The target is a SUF system NifU family Fe-S cluster assembly protein from Spirochaetaceae, or possibly one domain of it. Its site is a largely helical surface where hydrophobic side chains lie among charged ones. The binder is an 83-residue minibinder. Every structure and every effect on binding described here comes from computation, and none has been measured.

Target sequence: MSLYKETLMKHFRDPQFKRELTNYQEMEDGVNPSCGDNITLYLNKNDNIIEEISFTGNGCAISMASADILCSIITKTTDPKAVILEFIQMITGGDITFKDDLEVLNVFKEMQNFPARRSCAILPWKTLEKVLS

Starting binder: NPASEAEKREAAERIQFMLLFSFLAMFSGGGQTAEERKAEVRRLFQRGLDAFRREIGGPDPELEREFAEFEQALLDTVDELSQ

Predicted starting complex, target first:
């Protein structure tokens, strides 16, 4: 099994960020209208830096794995809005490759070939976009 | 041209991702038993392997062993996550 497939399976089977934070400044709900998947993000931030983030939710494994991956890397950037935009561009067919601390996001590049499931992968990212607006 | 080793590898990876994403989609609701989910995994892999063979123009035993190993890993995951 390739590294990308193993990584997706790991985040689905053993999510590290699926919990409510004990103390959070902000929360945001997201719902996928196509299938009724839901997610809630809990976060603490300082200026543009997300210092701590977690999620809860009910939905397909793609949404849950995507949320766990988001939480695992988004604290490693100083520009989360740009990362959100680039991730959505990659999912919808853009020629985007993530590097360094964000390299794990590339596991979703094959979603370009599965348009029916793009909204599942995007849901946590759109939810974060709402709270950062 | 017959499929090169690189082309066979690319096809195997792409089809295995299709199978993985289809597998993950099974977990968007309740109501299925572990045995029902495993039967669906086996059906998905039958279709994926058929598509692979069609794309590369015949069987490839080494890559088909990789499909079987991946299938077994997903079947094991169903058992691990069952209620």
């Amino acid at each position: 099994m390739s590294l990308y497939k193993e990584t997706l399976m790991k985040h689905f089977r053993d999510p590290q960020f699926k919990r409510e934070l004990t103390n959070y400044q902000e929360m945001e709900d997201g719902v996928n209208p196509s299938c009724g998947d839901n997610i809630t993000l809990y976060l603490n931030k300082n200026d543009n830096i997300i210092e701590e983030i977690s999620f809860t939710g009910n939905g397909c494994a793609i949404s849950m794995a995507s949320a766990d991956i988001l939480c695992s890397i988004i604290t490693k950037t100083t520009d989360p809005k740009a990362v959100i935009l680039e991730f959505i561009q990659m999912i919808t067919g853009g020629d985007i490759t993530f590097k360094d601390d964000l390299e794990v996001l590339n596991v979703f590049k094959e979603m370009q070939n599965f348009p029916a499931r793009r909204s599942c992968a995007i849901l946590p990212w759109k939810t974060l976009e709402k709270v950062l607006s | 041209n017959p499929a090169s080793e690189a082309e066979k590898r690319e096809a195997a990876e792409r089809i295995q991702f299709m199978l993985l994403f289809s597998f993950l989609a099974m977990f968007s609701g309740g109501g299925q038993t572990a045995e029902e989910r495993k039967a669906e995994v086996r059906r998905l892999f039958q279709r994926g392997l058929d598509a692979f063979r069609r794309e590369i123009g015949g069987p490839d035993p080494e890559l088909e062993r990789e499909f079987a190993e991946f299938e077994q890993a997903l079947l094991d995951t169903v058992d691990e996550l069952s209620q």

The site includes the target's nonpolar L8, M9, F12, I62, M111 and F114, along with charged K5, R13, E110 and R117. The binder meets it mainly with helix 1, supported by helix 3. Each variant is made from the baseline, the best design so far, and compared with it. Changes always refer to binder residues.

What happens with F21N, which puts a small amide on helix 1?

Prediction: The variant ranks far worse and is set aside. F21 rests against the target's L8, E110, M111 and F114, whereas with asparagine the binder cannot be placed reliably. A short polar group is probably a poor substitute for a ring in such greasy surroundings.

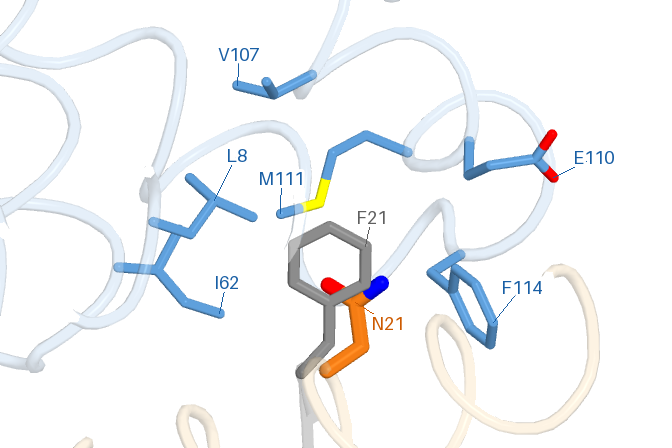
F21N near the target's L8, M111 and F114, with the old side chain gray, the new one orange and target residues blue. Only one of the repeated predictions is pictured each time, with dashes for its possible hydrogen bonds; the text follows the consensus of the predictions, so the two can differ.

How does F17I fare, one turn earlier on the same helix?

Prediction: It is superior by the score and becomes the baseline. F17 touches the target's Y4, K5 and E110; isoleucine keeps E110 and meets M1 and V107. The binder's E13 also gains a hydrogen bond to the backbone of target S2, although binder F23 and F70 lose touch with target M9 and M1, respectively. A compact, branched side chain may let this part of the helix settle more comfortably.

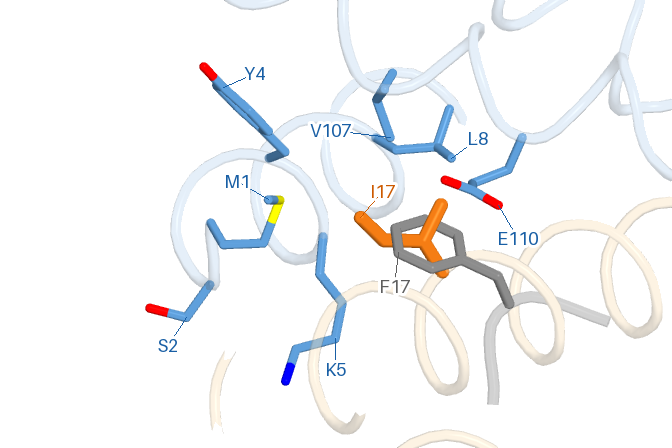
F17I with the target's M1, Y4, K5, V107 and E110.

Suppose one side chain shrinks and another grows, as in I17V+A25Y?

Prediction: The pair is predicted to impair binding greatly and is dropped. Valine retains target E110 but loses M1 and V107. Tyrosine lies against target R117, which alanine only grazes. Meanwhile, binder F21 loses target E110 and F114, and binder E13 loses its hydrogen bond to target S2. Either too little bulk at 17 or too much at 25 could be responsible.

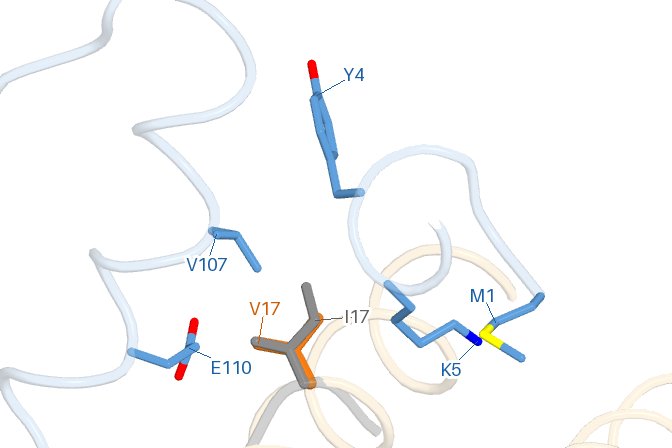
I17V beside the target's M1, V107 and E110.

What does A25M do by itself?

Prediction: It ranks about level, so the baseline stays. Methionine reaches the target's I62, F114 and R117, well beyond alanine's faint contact, while binder S28 loses target C60. The gain and loss may offset each other; covering more surface does not guarantee a better design.

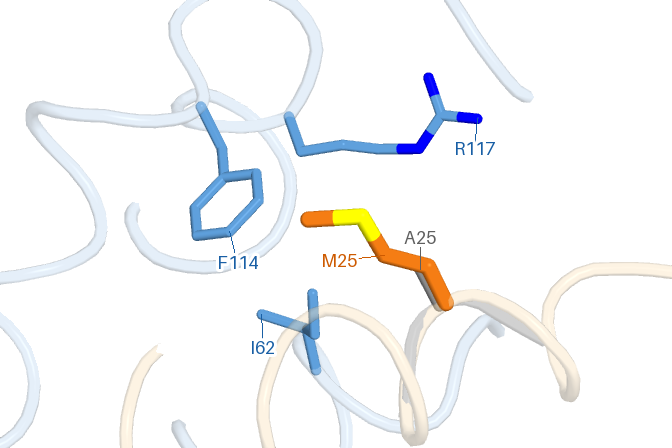
A25M among the target's I62, F114 and R117.

How about F21Q, with an amide longer than asparagine?

Prediction: By the score it is far inferior, and it is discarded. In this baseline, F21 is surrounded by the target's L8, I62, V107, F108, E110, M111 and F114. Glutamine yields no dependable model of the complex, suggesting that extra reach cannot replace a broad nonpolar face.

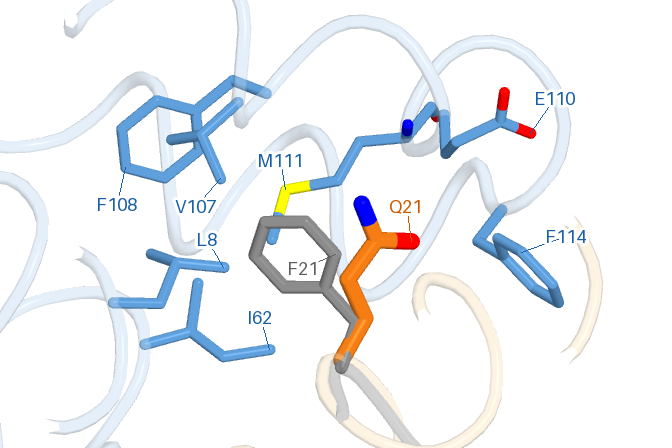
F21Q with the target's L8, I62, F108, M111 and F114.

What comes of M18I+A25M+S28D+L81M, which involves both contacting helices?

Prediction: This variant is predicted to improve binding, and all four changes carry forward. Position 18 keeps target E110 and trades N113 for the more hydrophobic F114. M25 again reaches target I62, F114 and R117. D28 stays against target C60 and turns serine's hydrogen bond with R117 into a salt bridge. On helix 3, M81 touches target F12 just as leucine does. The charge pair is an appealing explanation, but the benefit belongs to the combination, and A25M alone is neutral.

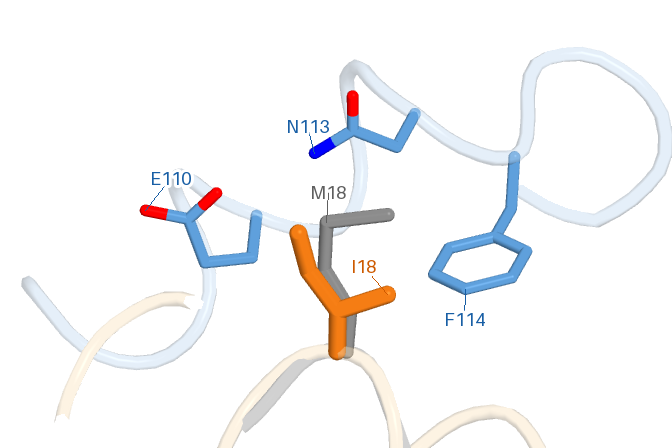
M18I near the target's E110, N113 and F114.

How does F21N behave in this new setting?

Prediction: Again it ranks far worse, and F21 stays. The ring's contacts around the target's L8, M111 and F114 give way to a complex too uncertain to interpret. The newly adopted side chains apparently cannot compensate for its removal.

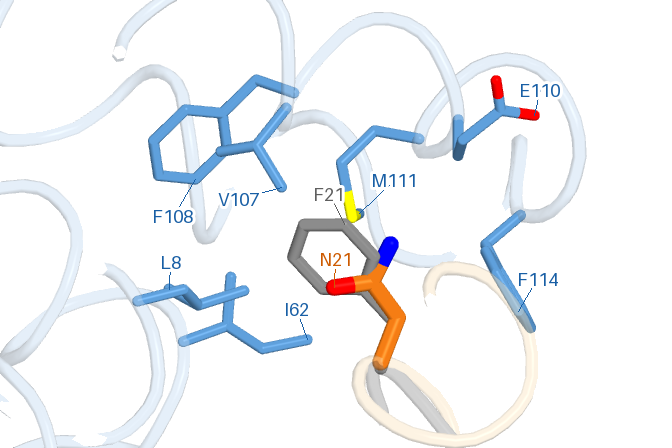
F21N, with the variant laid onto the earlier design's pose, near the target's L8, M111 and F114.

What should we expect from I18S+L24W?

Prediction: The variant is inferior by the score and is not kept. Serine forms a hydrogen bond to target E110 but gives up isoleucine's contact with F114. Tryptophan keeps leucine's target partners, L8, F12, A61 and I62, and adds A65. Elsewhere, binder E13 and L20 lose their interactions with target K5, and binder F21 loses target L8. The large ring may push the helix out of position, though the serine could also be to blame.

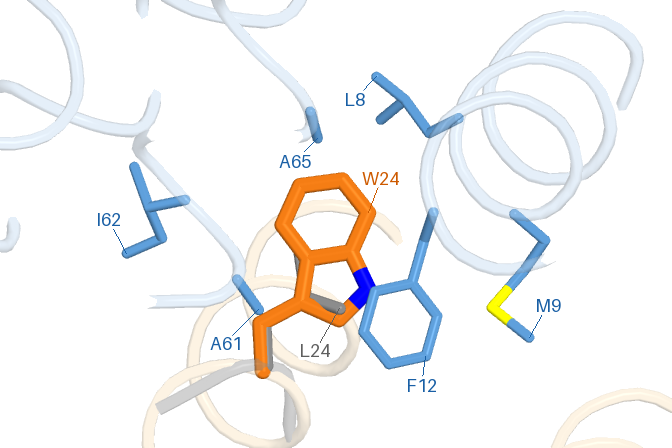
L24W among the target's L8, F12, A61, I62 and A65.

What if Q16D places a negative charge beside the target's K5?

Prediction: It ranks worse, and the baseline is retained. Aspartate keeps glutamine's contact with that lysine and adds a salt bridge, but the binder's E13 loses its own bridge to the same residue. The two acids seem to compete for one partner, so a new charge pair merely replaces an existing one.

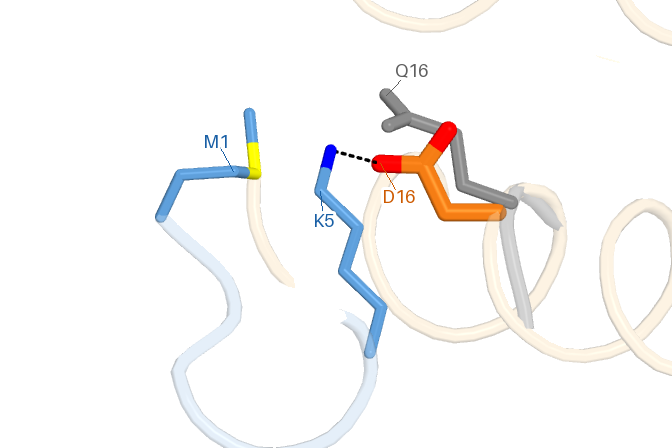
Q16D with the target's M1 and K5.

Where does I17F, a return to the starting residue, leave the design?

Prediction: Binding is predicted to be greatly impaired, so I17 remains. The ring keeps target V107 and E110 and adds Y4 and K5, while the binder's R14 and I18 both lose target E110. Binder F23 and F70 regain target M9 and M1, respectively. This pattern suggests that the ring shifts the binder toward a less favorable seating.

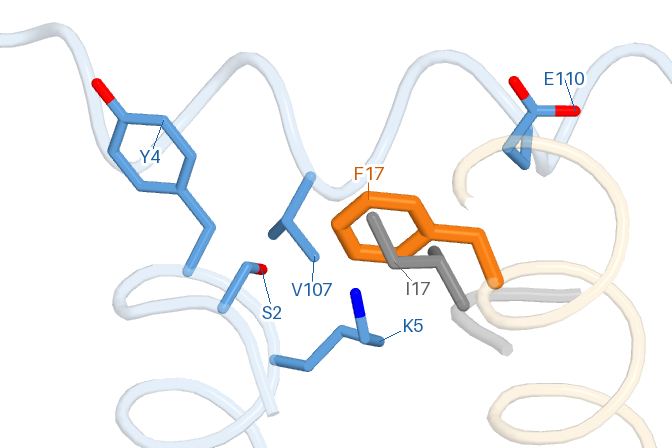
I17F beside the target's Y4, K5, V107 and E110.

And I17H, with a smaller, more polar ring?

Prediction: This variant ranks far worse and is also left behind. Like phenylalanine, histidine adds target Y4 and K5 to isoleucine's V107 and E110, and binder F23 regains target M9. The contacts alone do not explain the drop. Since both rings fare poorly, shape may matter more here than polarity.

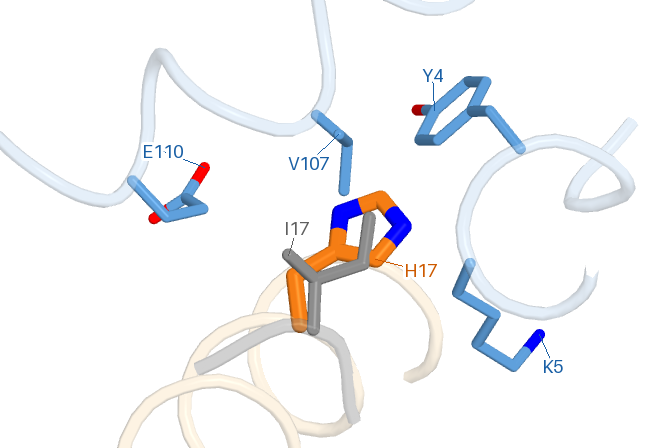
I17H beside the target's Y4, K5, V107 and E110.

What happens when I17F+F21V moves the aromatic ring one turn along the helix?

Prediction: The result is far inferior by the score, and neither change is adopted. F17 adds target L8 to V107 and E110, but V21 retains only M111 and F114 from the broad patch that F21 covers. Binder M25 also loses target I62 and F114, and binder I18 loses target E110. The relocated ring appears unable to fill the vacancy, although I17F is already costly alone, leaving valine's share unclear.

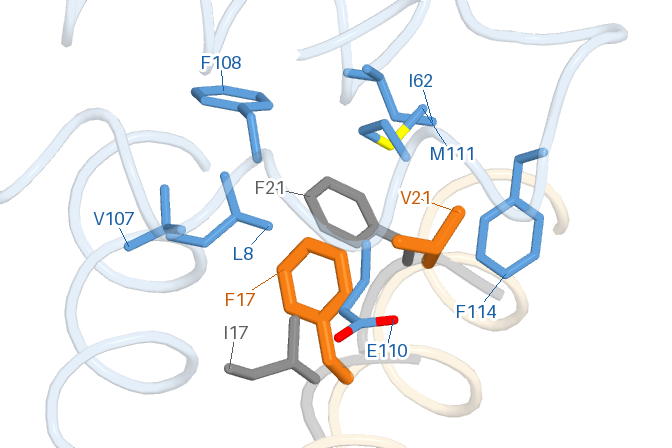
F21V and I17F with the target's L8, V107, E110, M111 and F114.

How does Q16L+L24M compare?

Prediction: It ranks better and becomes the baseline. L16 touches target K5 as glutamine does, and M24 keeps leucine's partners on the target, L8, F12, A61 and I62. The visible gain is between binder F23 and target F12. Leucine may suit the hydrocarbon stem of the lysine, and flexible methionine may fit its hollow more closely, but such similar contacts cannot show which change helps.

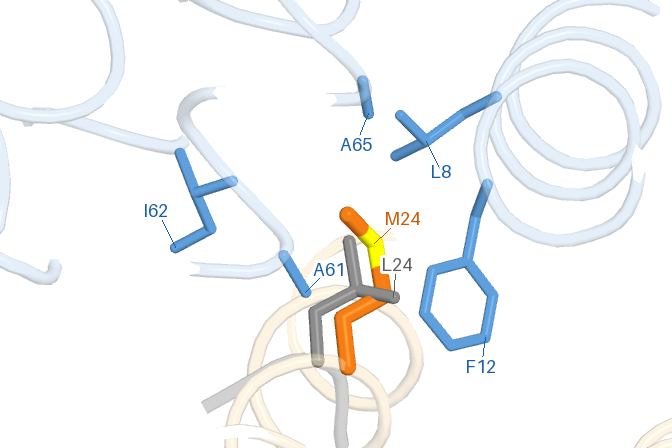
L24M among the target's L8, F12, A61 and I62.

What is the effect of F27M+T77L, on helices 1 and 3?

Prediction: The score is essentially unchanged, and the baseline stands. M27 loses the phenylalanine's contact with target F12 and finds no lasting replacement. L77 picks up F12 while keeping threonine's target partners, M9 and R13. Binder D28 gains target A61, and binder F21 loses target V107. One helix may be making up for what the other surrenders.

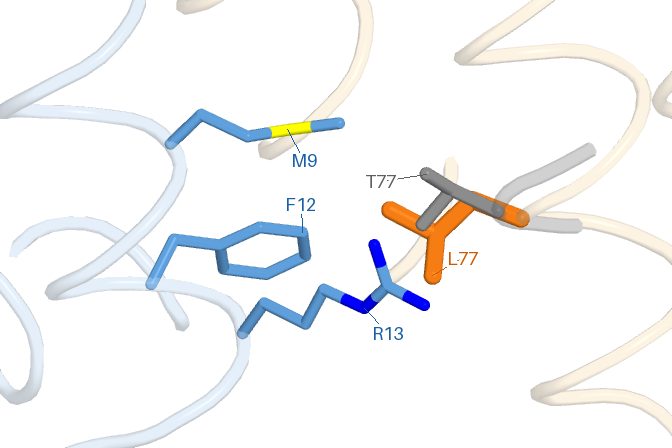
T77L with the target's M9, F12 and R13.

What about I18L+M24R+M25F+A73M?

Prediction: This set is predicted to impair binding severely and is dropped. No trustworthy bound arrangement emerges. In the baseline, I18 meets target E110 and F114, M25 meets target I62, F114 and R117, and A73 only brushes target M9. M24R is a natural suspect, since it directs a charge toward the target's nonpolar L8, F12, A61 and I62, but the other changes cannot be excluded.

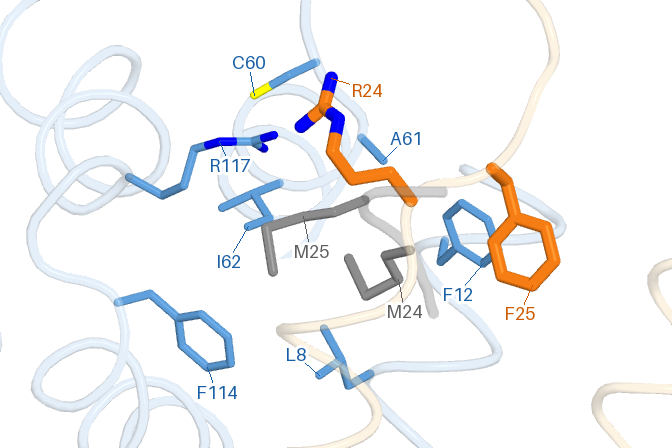
M24R and M25F, with the variant laid onto the earlier design's pose, near the target's L8, F12, I62, F114 and R117.

How does the design respond to D28V?

Prediction: It ranks worse, so D28 is kept. Valine still touches target C60, but it can form neither aspartate's salt bridge to R117 nor its hydrogen bond to the backbone of A61. Because this change stands alone, it supports the inference that these polar interactions are useful.

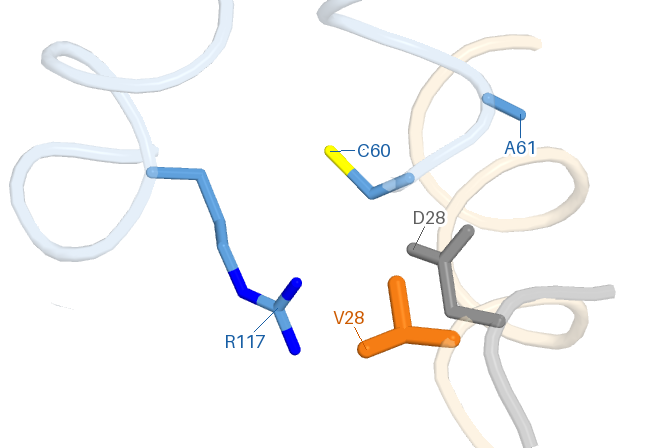
D28V near the target's C60, A61 and R117.

What follows from L16Q+I17F+M24L+M81L, which restores four starting residues?

Prediction: The variant is far inferior by the score and is not carried forward. Positions 16, 24 and 81 keep the same target partners, while F17 adds target Y4. Binder R14 and I18 lose target E110, and binder E13 loses contact with target S2. The resemblance to I17F alone points toward the ring, without ruling out the other reversions.

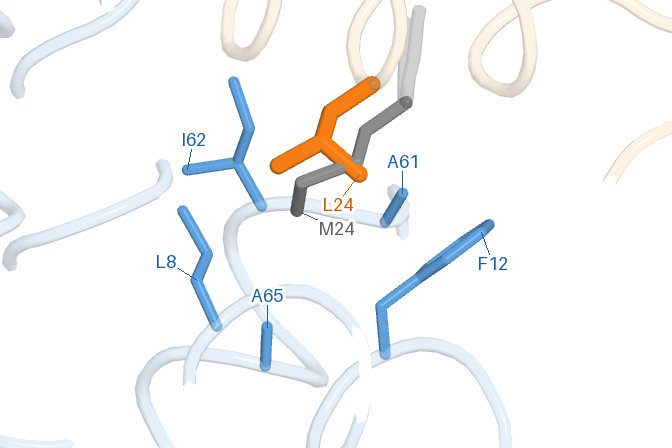
M24L among the target's L8, F12, A61 and I62.

The best design overall carries Q16L+F17I+M18I+L24M+A25M+S28D+L81M. It ranks far better than the start, and its interface is modelled with confidence.

Final binder: NPASEAEKREAAERILIILLFSFMMMFDGGGQTAEERKAEVRRLFQRGLDAFRREIGGPDPELEREFAEFEQALLDTVDEMSQ

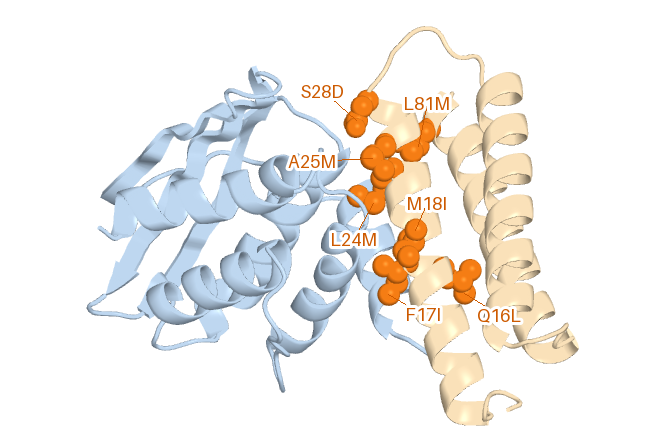
The whole final complex, with the target pale blue, the binder pale orange and side chains that differ from the start as orange spheres.

For this target, the predictions favor a hydrophobic face on helix 1, centered on phenylalanine at binder position 21 against the target's L8, I62, M111 and F114. Position 17 does best with isoleucine, beside target V107 and E110. Methionine at 24 suits the patch around target F12 and A61, and leucine at 16, isoleucine at 18 and methionine at 25 extend the nonpolar face, though these gain only in combinations. Helix 3 adds cover over target M9 and F12, and the neutral result of changing 27 and 77 together suggests some freedom there.

Around that face, the models favor well-spaced acids: binder D28 with target R117, supported by a direct test, and binder E13 and E80 with target K5 and R13, seen in the structures but never varied. The predictions argue against amides at 21, rings at 17, a second acid competing for target K5 and a nonpolar replacement for D28. Less certainly, they also disfavor a bulky ring or a charge at 24 and a large ring at 25.